Swapping residues on a 70-residue minibinder against a DinB family protein

A tryptophan sits in a loop of this target, with prolines on either side, and that's a good place to start reading the site. It is large, flat and greasy, but charged residues lie close by. The target is a DinB family protein from Actinomycetes, possibly one domain of it.

Target sequence: MTEQFRVDPPTVADERAMLQGYLDFHRGTLLWKLSGLTDEQLVQRAVDPSSMSLIGLVRHMSEVEKYWFHRALAGHDSPPKYWSAEFPDGDFDHVDPAIVAEDLEDFRQIVKTSDALAANYALADTFLRPGQEPPHSLRYLYMHMIQEYARHNGHADLLRQRLDGATGE

Starting binder: SFGDETDDGLSTAEVKERFRRHYALYKEALERKAAGEPGNNEEIIREFARYLKRNPRADELFWAEIPYSR

This is the structural model for those sequences.
Amino acid sequence: MTEQFRVDPPTVADERAMLQGYLDFHRGTLLWKLSGLTDEQLVQRAVDPSSMSLIGLVRHMSEVEKYWFHRALAGHDSPPKYWSAEFPDGDFDHVDPAIVAEDLEDFRQIVKTSDALAANYALADTFLRPGQEPPHSLRYLYMHMIQEYARHNGHADLLRQRLDGATGE
Amino acid sequence: SFGDETDDGLSTAEVKERFRRHYALYKEALERKAAGEPGNNEEIIREFARYLKRNPRADELFWAEIPYSR
């Protein structure tokens, strides 16, 4: 892996570019926190009693991406990938070193699809979450995704520190 | 046994009300299972999963219950 994981957000840009830049920065930060670790480390639940692992966070964000961008915003039939009624925490509970590479590739494709779908909407456009009131805007969706990634990147920081002592945002 | 129910012909409001009742049972079963408490917890969880699989509108309501920041 020789590609840079993170691109700094623009410091001056229109609202759409600022939101996209911050979302991309956090998407890249999550992947950066996995870099240089073995598959066995990536599935490790390093902060007891939490079931979180670094690859579990990637699997979780894949589900969050699919729900918000694919299903809620774009109306696609995008069923959950790891969640089920029998295993509502399947994103974290069913991590496996043998499928880490697949989980990572799936996340990259899910994000790519999210951006392609979002490009069809303006920030002020609204949508209804399935079975939900009130409506939400694409602007809200971007802010929520940034919040979600930022919080989970904080979790990733602690997991990474426990695994190999690395620190930093 | 509610796992075999179909929501066909129900209004949106009726589907939401039925979903709320089934979801409450499901959540209680999940909590009891997590606590190691006895009961038909696995059966209730499987019935709820079957209900969702048969009823797309209920399935959508289930996934909308996921919190913003887990």
């Amino acid at each position: 892996m020789t590609e840079q994981f993170r691109v700094d957000p623009p410091t001056v840009a229109d609202e759409r570019a600022m939101l996209q830049g911050y979302l991309d920065f956090h998407r890249g930060t999550l992947l950066w926190k996995l870099s240089g670790l073995t598959d066995e480390q990536l599935v490790q639940r390093a902060v007891d009693p939490s079931s979180m692992s670094l690859i579990g966070l990637v699997r979780h964000m894949s589900e969050v991406e699919k729900y918000w961008f694919h299903r809620a915003l774009a109306g696609h039939d995008s069923p959950p990938k790891y969640w089920s009624a029998e295993f509502p925490d399947g994103d974290f509970d069913h991590v496996d070193p043998a499928i880490v590479a697949e989980d990572l590739e799936d996340f990259r494709q899910i994000v790519k699809t999210s951006d392609a779908l979002a490009a069809n909407y303006a920030l002020a456009d609204t949508f209804l979450r399935p079975g939900q009131e009130p409506p939400h805007s694409l602007r809200y969706l971007y802010m929520h995704m940034i919040q979600e990634y930022a919080r989970h990147n904080g979790h990733a920081d602690l997991l990474r520190q426990r695994l190999d002592g690395a620190t930093g945002e | 046994s509610f796992g075999d129910e179909t929501d066909d012909g129900l209004s949106t409001a009726e589907v939401k009300e039925r979903f709320r009742r089934h979801y409450a049972l499901y959540k209680e079963a999940l909590e009891r299972k997590a606590a190691g408490e006895p009961g038909n917890n696995e059966e209730i969880i499987r019935e709820f999963a079957r209900y969702l699989k048969r009823n797309p509108r209920a399935d959508e309501l289930f996934w909308a219950e996921i919190p913003y920041s887990r």

The tryptophan is W83. Its loop also carries P80, S84, A85, E86, P88 and D89. A second loop runs R129 to Q132, and helices supply H60, V64, Y67, W68, R71, F92, H144 and R151. The binder is three helices and a short tail, and helix 3 (roughly 57 to 68) makes most of the contacts.

Nothing here was measured in a lab: the structures are computed models, and each effect on binding is called from a structure prediction model's own score for the interface. Each design is compared with the best one so far, "the working design".

1. The first design has two swaps in helix 3, W to L at position 63 and P to I at position 67. The binder's W63 lies against the target's P80, W83 and S84, while P67 has no steady contact. The predicted binding outcome, with the starting binder as the point of comparison, is a gain, so both swaps are carried forward. L63 now touches R71 and P80, and I67 reaches Y67 and W83. A64 loses a backbone H-bond to R129. The likely reason is the new greasy contact from I67, though the two swaps aren't separated.

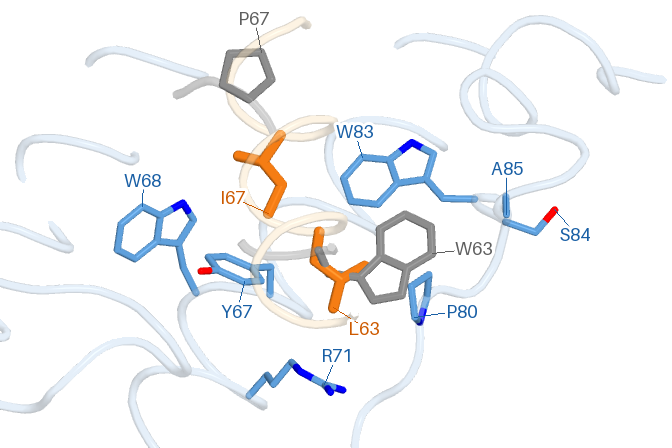
Close-up of W63L and P67I, with the old side chains in gray, the new ones in orange and target residues Y67, W68, R71, P80, W83, S84 and A85 in blue. These views use one predicted model apiece and draw its polar contacts as dashes; the text follows the consensus of the predictions, so the two can differ.

2. Next, L to N at position 52 in helix 2 and R to V at position 70 in the tail. L52 only grazes the target's A85. R70 rests against H60 and F92, and its backbone H-bonds to R151. The binder is changed by both swaps, and what follows for predicted binding is a large impairment. The working design stays put. The model doesn't settle on a pose, so there are no new contacts to read. Valine lacks arginine's charge and length, which may matter here, but L52N could share the blame.

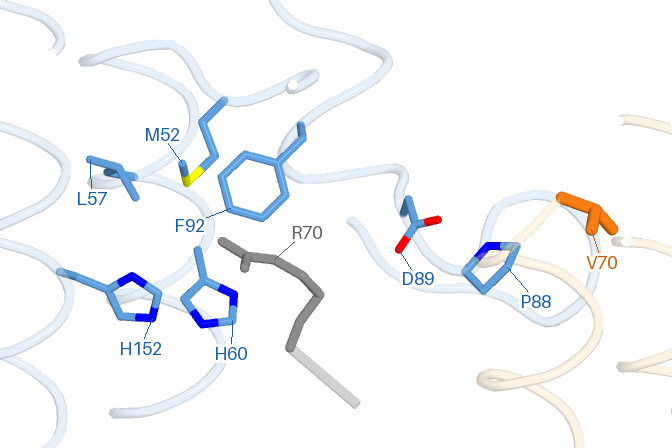
Close-up of R70V laid onto the earlier design's pose, with target residues M52, L57, H60, P88, D89, F92 and H152.

3. This design pairs E to D at position 60 with L to D at position 63, both in helix 3. E60 has a salt bridge with the target's R71 and touches P130; L63 touches R71 and P80. It would seem that the pair leaves predicted affinity for the target higher, and both swaps join the working design. D60 keeps its old contacts, and D63 adds a second salt bridge to R71 while still touching P80. In the tail, R70 gains contact with D89 and a salt bridge with D91. Extra negative charge beside R71 is the probable reason.

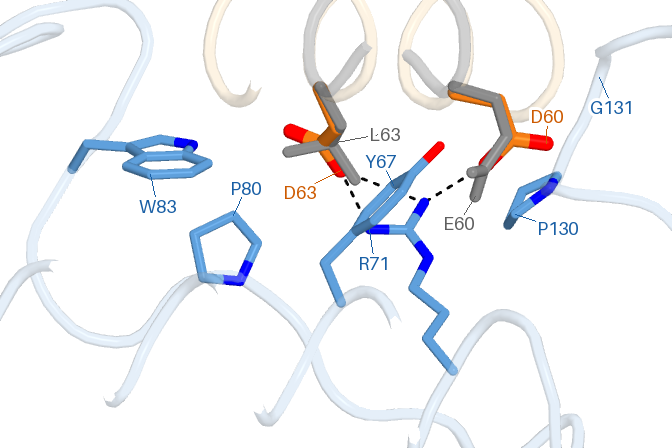
Close-up of L63D and E60D, with target residues Y67, R71, P80, W83, P130 and G131.

4. Quick pass on a single swap, F to I at position 62 in helix 3, where the phenylalanine lies against S84 and A85 of the target loop: it seems to hurt binding badly, as predicted. The working design keeps F62. I62 has no steady contact with the target, although D63 picks up Y67. Isoleucine is smaller and has no aromatic ring, so it probably can't cover the same surface.

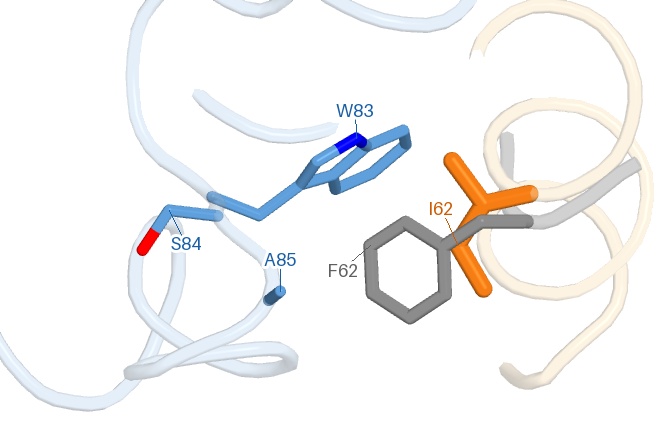
Close-up of F62I, with target residues W83, S84 and A85.

5. Two swaps near the end of the chain: Y to K at position 68 and R to P at position 70. Y68 touches the target's W68 and R129. R70 touches H60, D89 and F92, has salt bridges with D89 and D91, and makes a backbone H-bond to R151. The predicted binding outcome, against the working design, is a loss, and neither swap is kept. K68 finds no steady contact. P70 keeps F92 and the backbone H-bond, while S69 gains an H-bond to E148. The missing salt bridges are a plausible cause, but the lost tyrosine may count too.

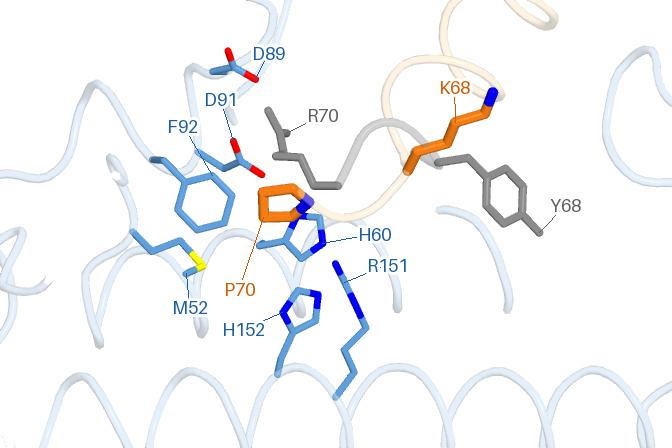
Close-up of R70P and Y68K, with target residues M52, H60, D89, D91, F92, R151 and H152.

6. Here L becomes W at position 30 in helix 1, and Y becomes W at position 68. L30 sits on the target's P88, and Y68 on W68 and R129. The binder is changed by both, with no net effect on predicted binding, so the working design is unchanged. W30 still meets P88, but the new W68 has no steady contact. Elsewhere A49 reaches E86, and F62 and D63 reach W83. Those small gains may offset what position 68 gives up.

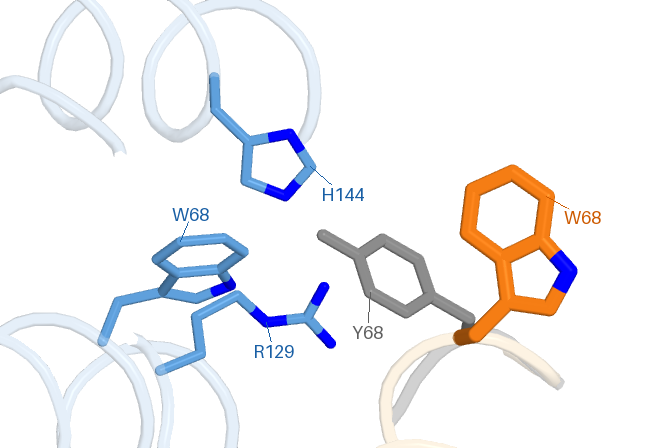
Close-up of Y68W, with target residues W68, R129 and H144.

7. Now D to W at position 63 with R to S at position 70. D63 bridges to the target's R71 and touches P80; R70 has its salt bridges to D89 and D91 and its contacts with H60, D89 and F92, plus the backbone H-bond to R151. It would seem that this pair leaves affinity much lower, by prediction, and the working design stands. No reliable pose comes out, so no contacts can be compared. Both swaps remove a charge that had an opposite partner on the target, which is the likeliest reason, without saying which matters more.

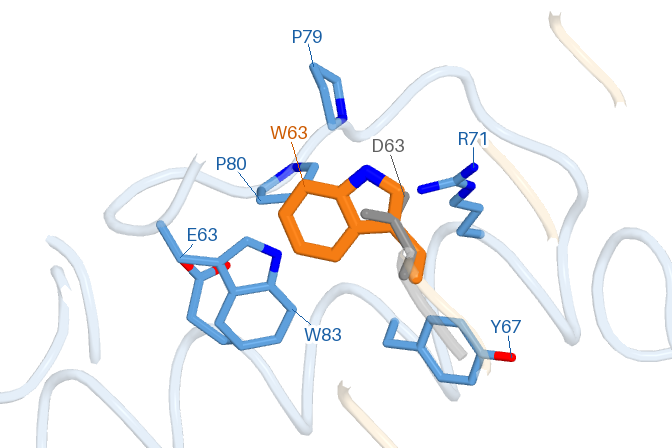
Close-up of D63W laid onto the earlier design's pose, with target residues E63, Y67, R71, P79, P80 and W83.

8. Quick pass on D to E at position 60 with R to H at position 70, where D60 bridges to R71 and touches P130, and R70 makes the tail contacts just described: predicted binding seems much weaker. The working design keeps D60 and R70. Neither E60 nor H70 holds a steady contact. Glutamate has the same charge as aspartate and served at this position in the starting binder, so the loss of arginine looks the more likely culprit, though nothing here isolates it.

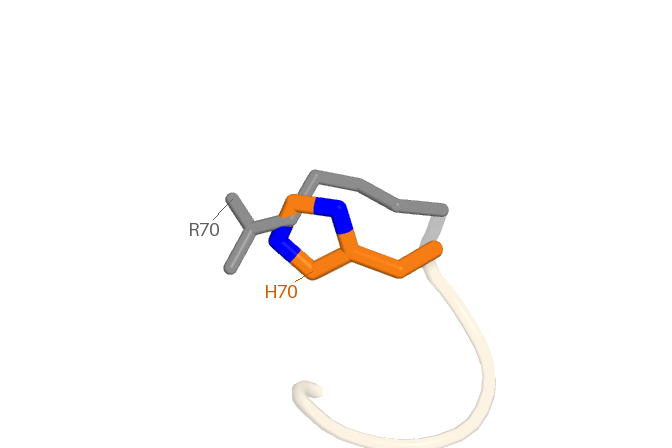
Close-up of R70H with the old binder laid onto the new pose, where no target residue is close enough to be drawn.

9. This one takes L to D at position 30 and D to Q at position 63. L30 covers the target's P88; D63 bridges to R71 and touches P80. The predicted binding outcome, next to the working design, is a heavy loss, and both swaps are dropped. The model again fails to commit to a pose. Aspartate puts a charge where a greasy side chain met proline, and glutamine has no charge to offer R71. Either could contribute.

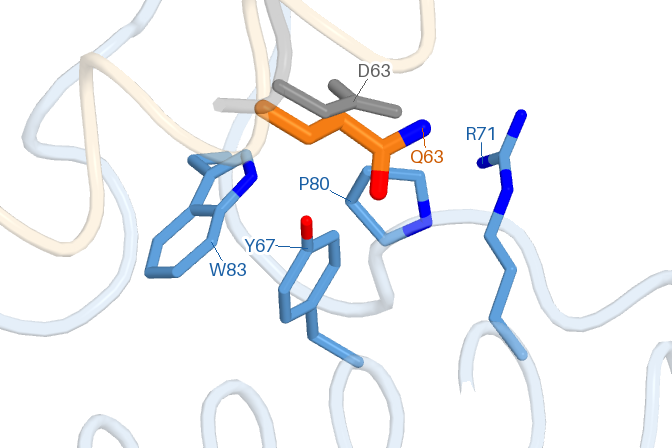
Close-up of D63Q, with target residues Y67, R71, P80 and W83.

10. A single swap, L to N at position 61 in helix 3. L61 has only light contact with G131 and Q132 in the target's second loop. The binder is changed, but no net effect on predicted binding follows, and the working design keeps L61. N61 H-bonds to Q132, K16 H-bonds to Q132 and to the backbone of G131, and D63 touches Y67, while Y68 lets go of R129. The new polar contacts don't seem to buy anything overall, and the contacts don't clearly say why.

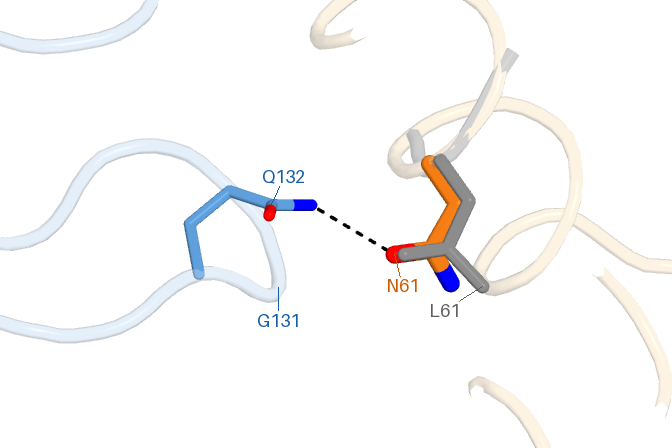
Close-up of L61N, with target residues G131 and Q132.

11. L to Y at position 52 comes with F to L at position 62. L52 skims A85, and F62 lies on S84 and A85. It would seem that the pair leaves predicted affinity lower, so the working design carries on as before. Y52 has no steady contact, L62 just brushes A85, and F48 moves onto A85. Leucine, like the isoleucine tried earlier, lacks the aromatic ring, which probably explains at least part of the drop.

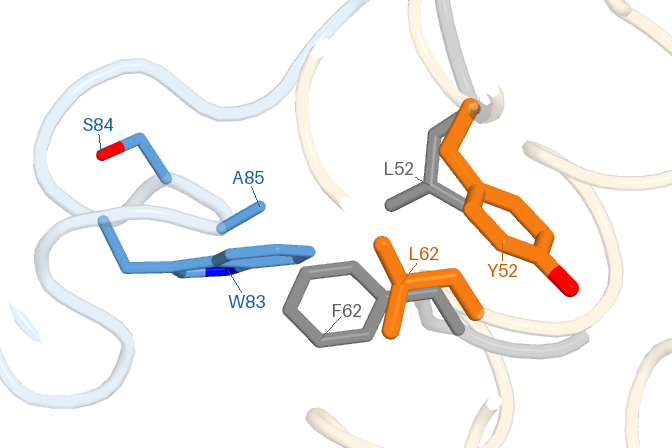
Close-up of F62L and L52Y, with target residues W83, S84 and A85.

12. Quick pass on D to A at position 63 with Y to W at position 68, where D63 bridges to R71 and touches P80, and Y68 touches the target's W68 and R129: this seems binding-neutral in the prediction, and the working design is kept. A63 touches Y67 and W83, and the binder's W68 touches H144. D59 forms a salt bridge with R71, and D60 gains an H-bond to Y67. I45, F62 and I67 each lose a contact, with E86, S84 and W83 respectively. D59 may be making up for the charge lost at 63.

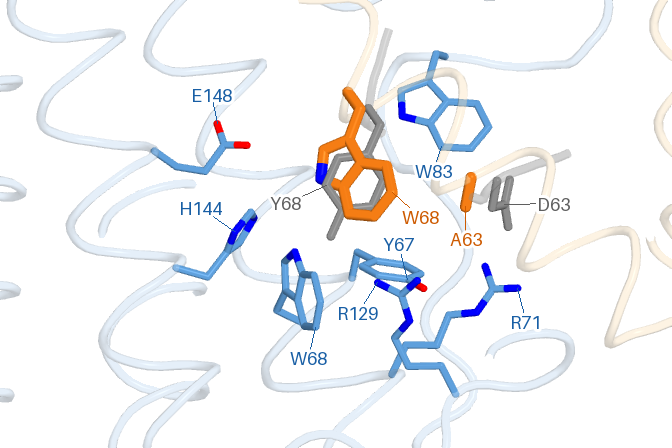
Close-up of D63A and Y68W, with target residues Y67, W68, R71, W83, R129, H144 and E148.

13. F to E at position 48 in helix 2 is next. F48 makes only slight contact with the target's A85. The predicted binding outcome, relative to the working design, is a large loss, and F48 stays. No trustworthy pose appears. So slight a contact doesn't explain so large a drop; a charge in place of a big greasy ring may disturb the binder's own packing, but that is a guess.

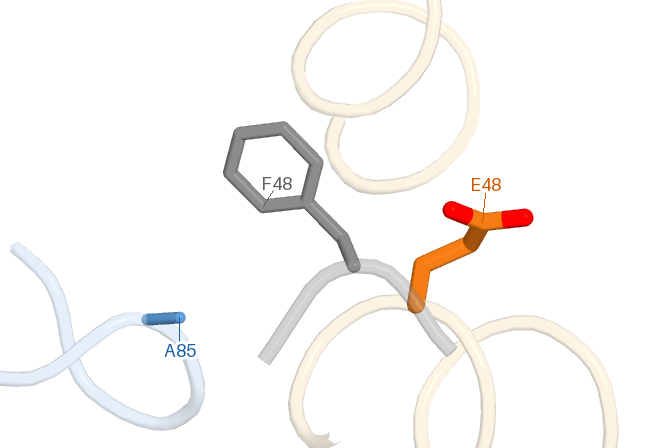
Close-up of F48E laid onto the earlier design's pose, with target residue A85.

14. Two neighbors in helix 3 change together, I to A at position 66 and I to K at position 67. I66 touches W83, and I67 touches V64, Y67 and W83. The binder is changed by both, and what follows is a severe impairment of predicted binding. The working design keeps both isoleucines. A66 still meets W83, K67 touches E63 and Y67, and F62 shifts from S84 to W83. Less greasy surface against V64 and W83 is the probable reason, with the two swaps unseparated.

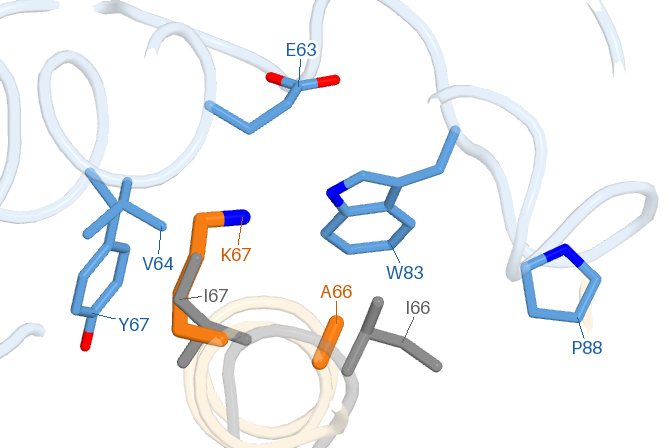
Close-up of I67K and I66A, with target residues E63, V64, Y67, W83 and P88.

15. A single swap in helix 3, A to Q at position 64, where the alanine touches only Q132. It would seem that this leaves predicted affinity higher, and Q64 enters the working design. Q64 H-bonds to Y67 and R129. R57 touches G131, and D60 trades its salt bridge with R71 for an H-bond to Y67. D63 loses P80, and Y68 loses R129. The longer, polar side chain probably pays for those losses with its new H-bonds.

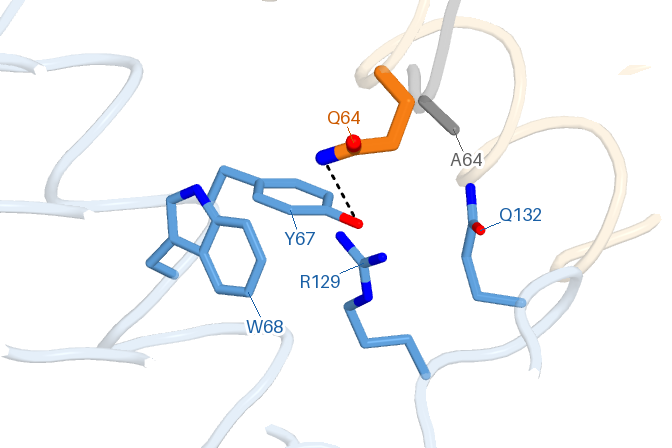
Close-up of A64Q, with target residues Y67, W68, R129 and Q132.

16. Last, I to R at position 66, where the isoleucine lies against W83 and P88. Quick pass: it seems to help binding, again by prediction, and R66 is carried forward. R66 keeps both contacts, H-bonds to the backbone of P88 and forms a salt bridge with D89. F62 also reaches P88, I67 makes a backbone H-bond to H60, and R70 swaps H60 for M52. A positive charge beside D89 is the likely reason.

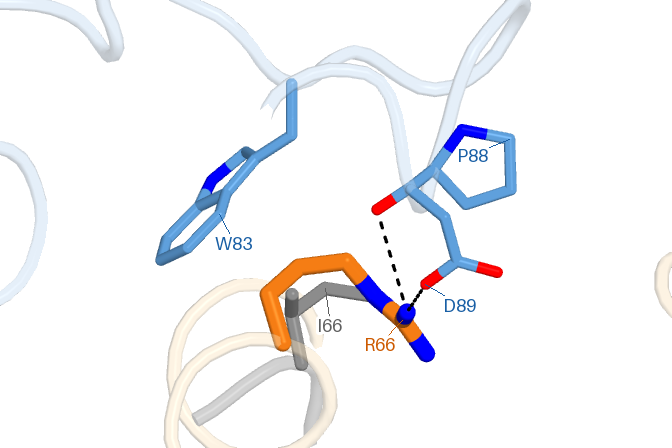
Close-up of I66R, with target residues W83, P88 and D89.

That last design is the best overall, and its predicted binding is far better than the starting binder's. It differs from the start by E60D, W63D, A64Q, I66R and P67I.

Final design: SFGDETDDGLSTAEVKERFRRHYALYKEALERKAAGEPGNNEEIIREFARYLKRNPRADDLFDQERIYSR

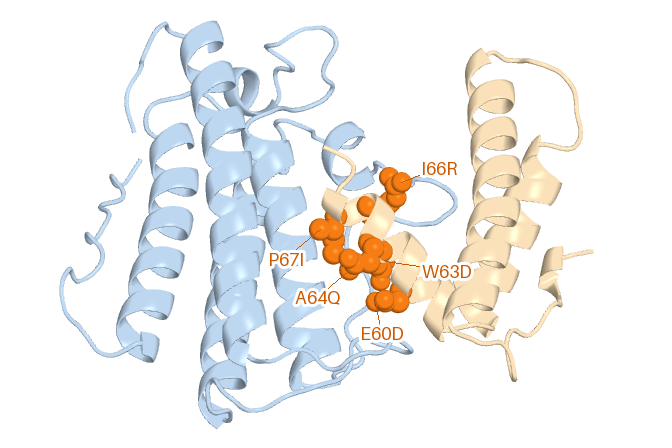
The whole final complex, target in pale blue and binder in pale orange, with the side chains that differ from the start as orange spheres.

So what does this target want from a binder? The predictions favor a helix 3 that mixes grease with well-placed charge. Position 62 wants phenylalanine against S84 and A85: isoleucine alone costs a lot, and leucine does worse in a pair. Position 67 suits a greasy isoleucine near V64, Y67 and W83; lysine there appears only in a failing pair. Position 66 does best with arginine, which covers W83 and P88 and also answers D89.

Around R71, the predictions favor negative charge. Aspartates at 60 and 63 arrived together in a gain, yet alanine at 63 came out even when paired with Y68W, so the charge at 63 may be replaceable. Position 64 wants a polar side chain long enough to reach Y67 and R129, as glutamine does.

Keep arginine at 70, near D89 and F92. Valine, proline, serine and histidine all sat in losing pairs, though never alone. Position 68 tolerates tyrosine or tryptophan, while lysine was in a losing pair. Position 30 should stay greasy over P88, position 61 is forgiving, and a charge at 48 is best avoided even though that residue hardly meets the target.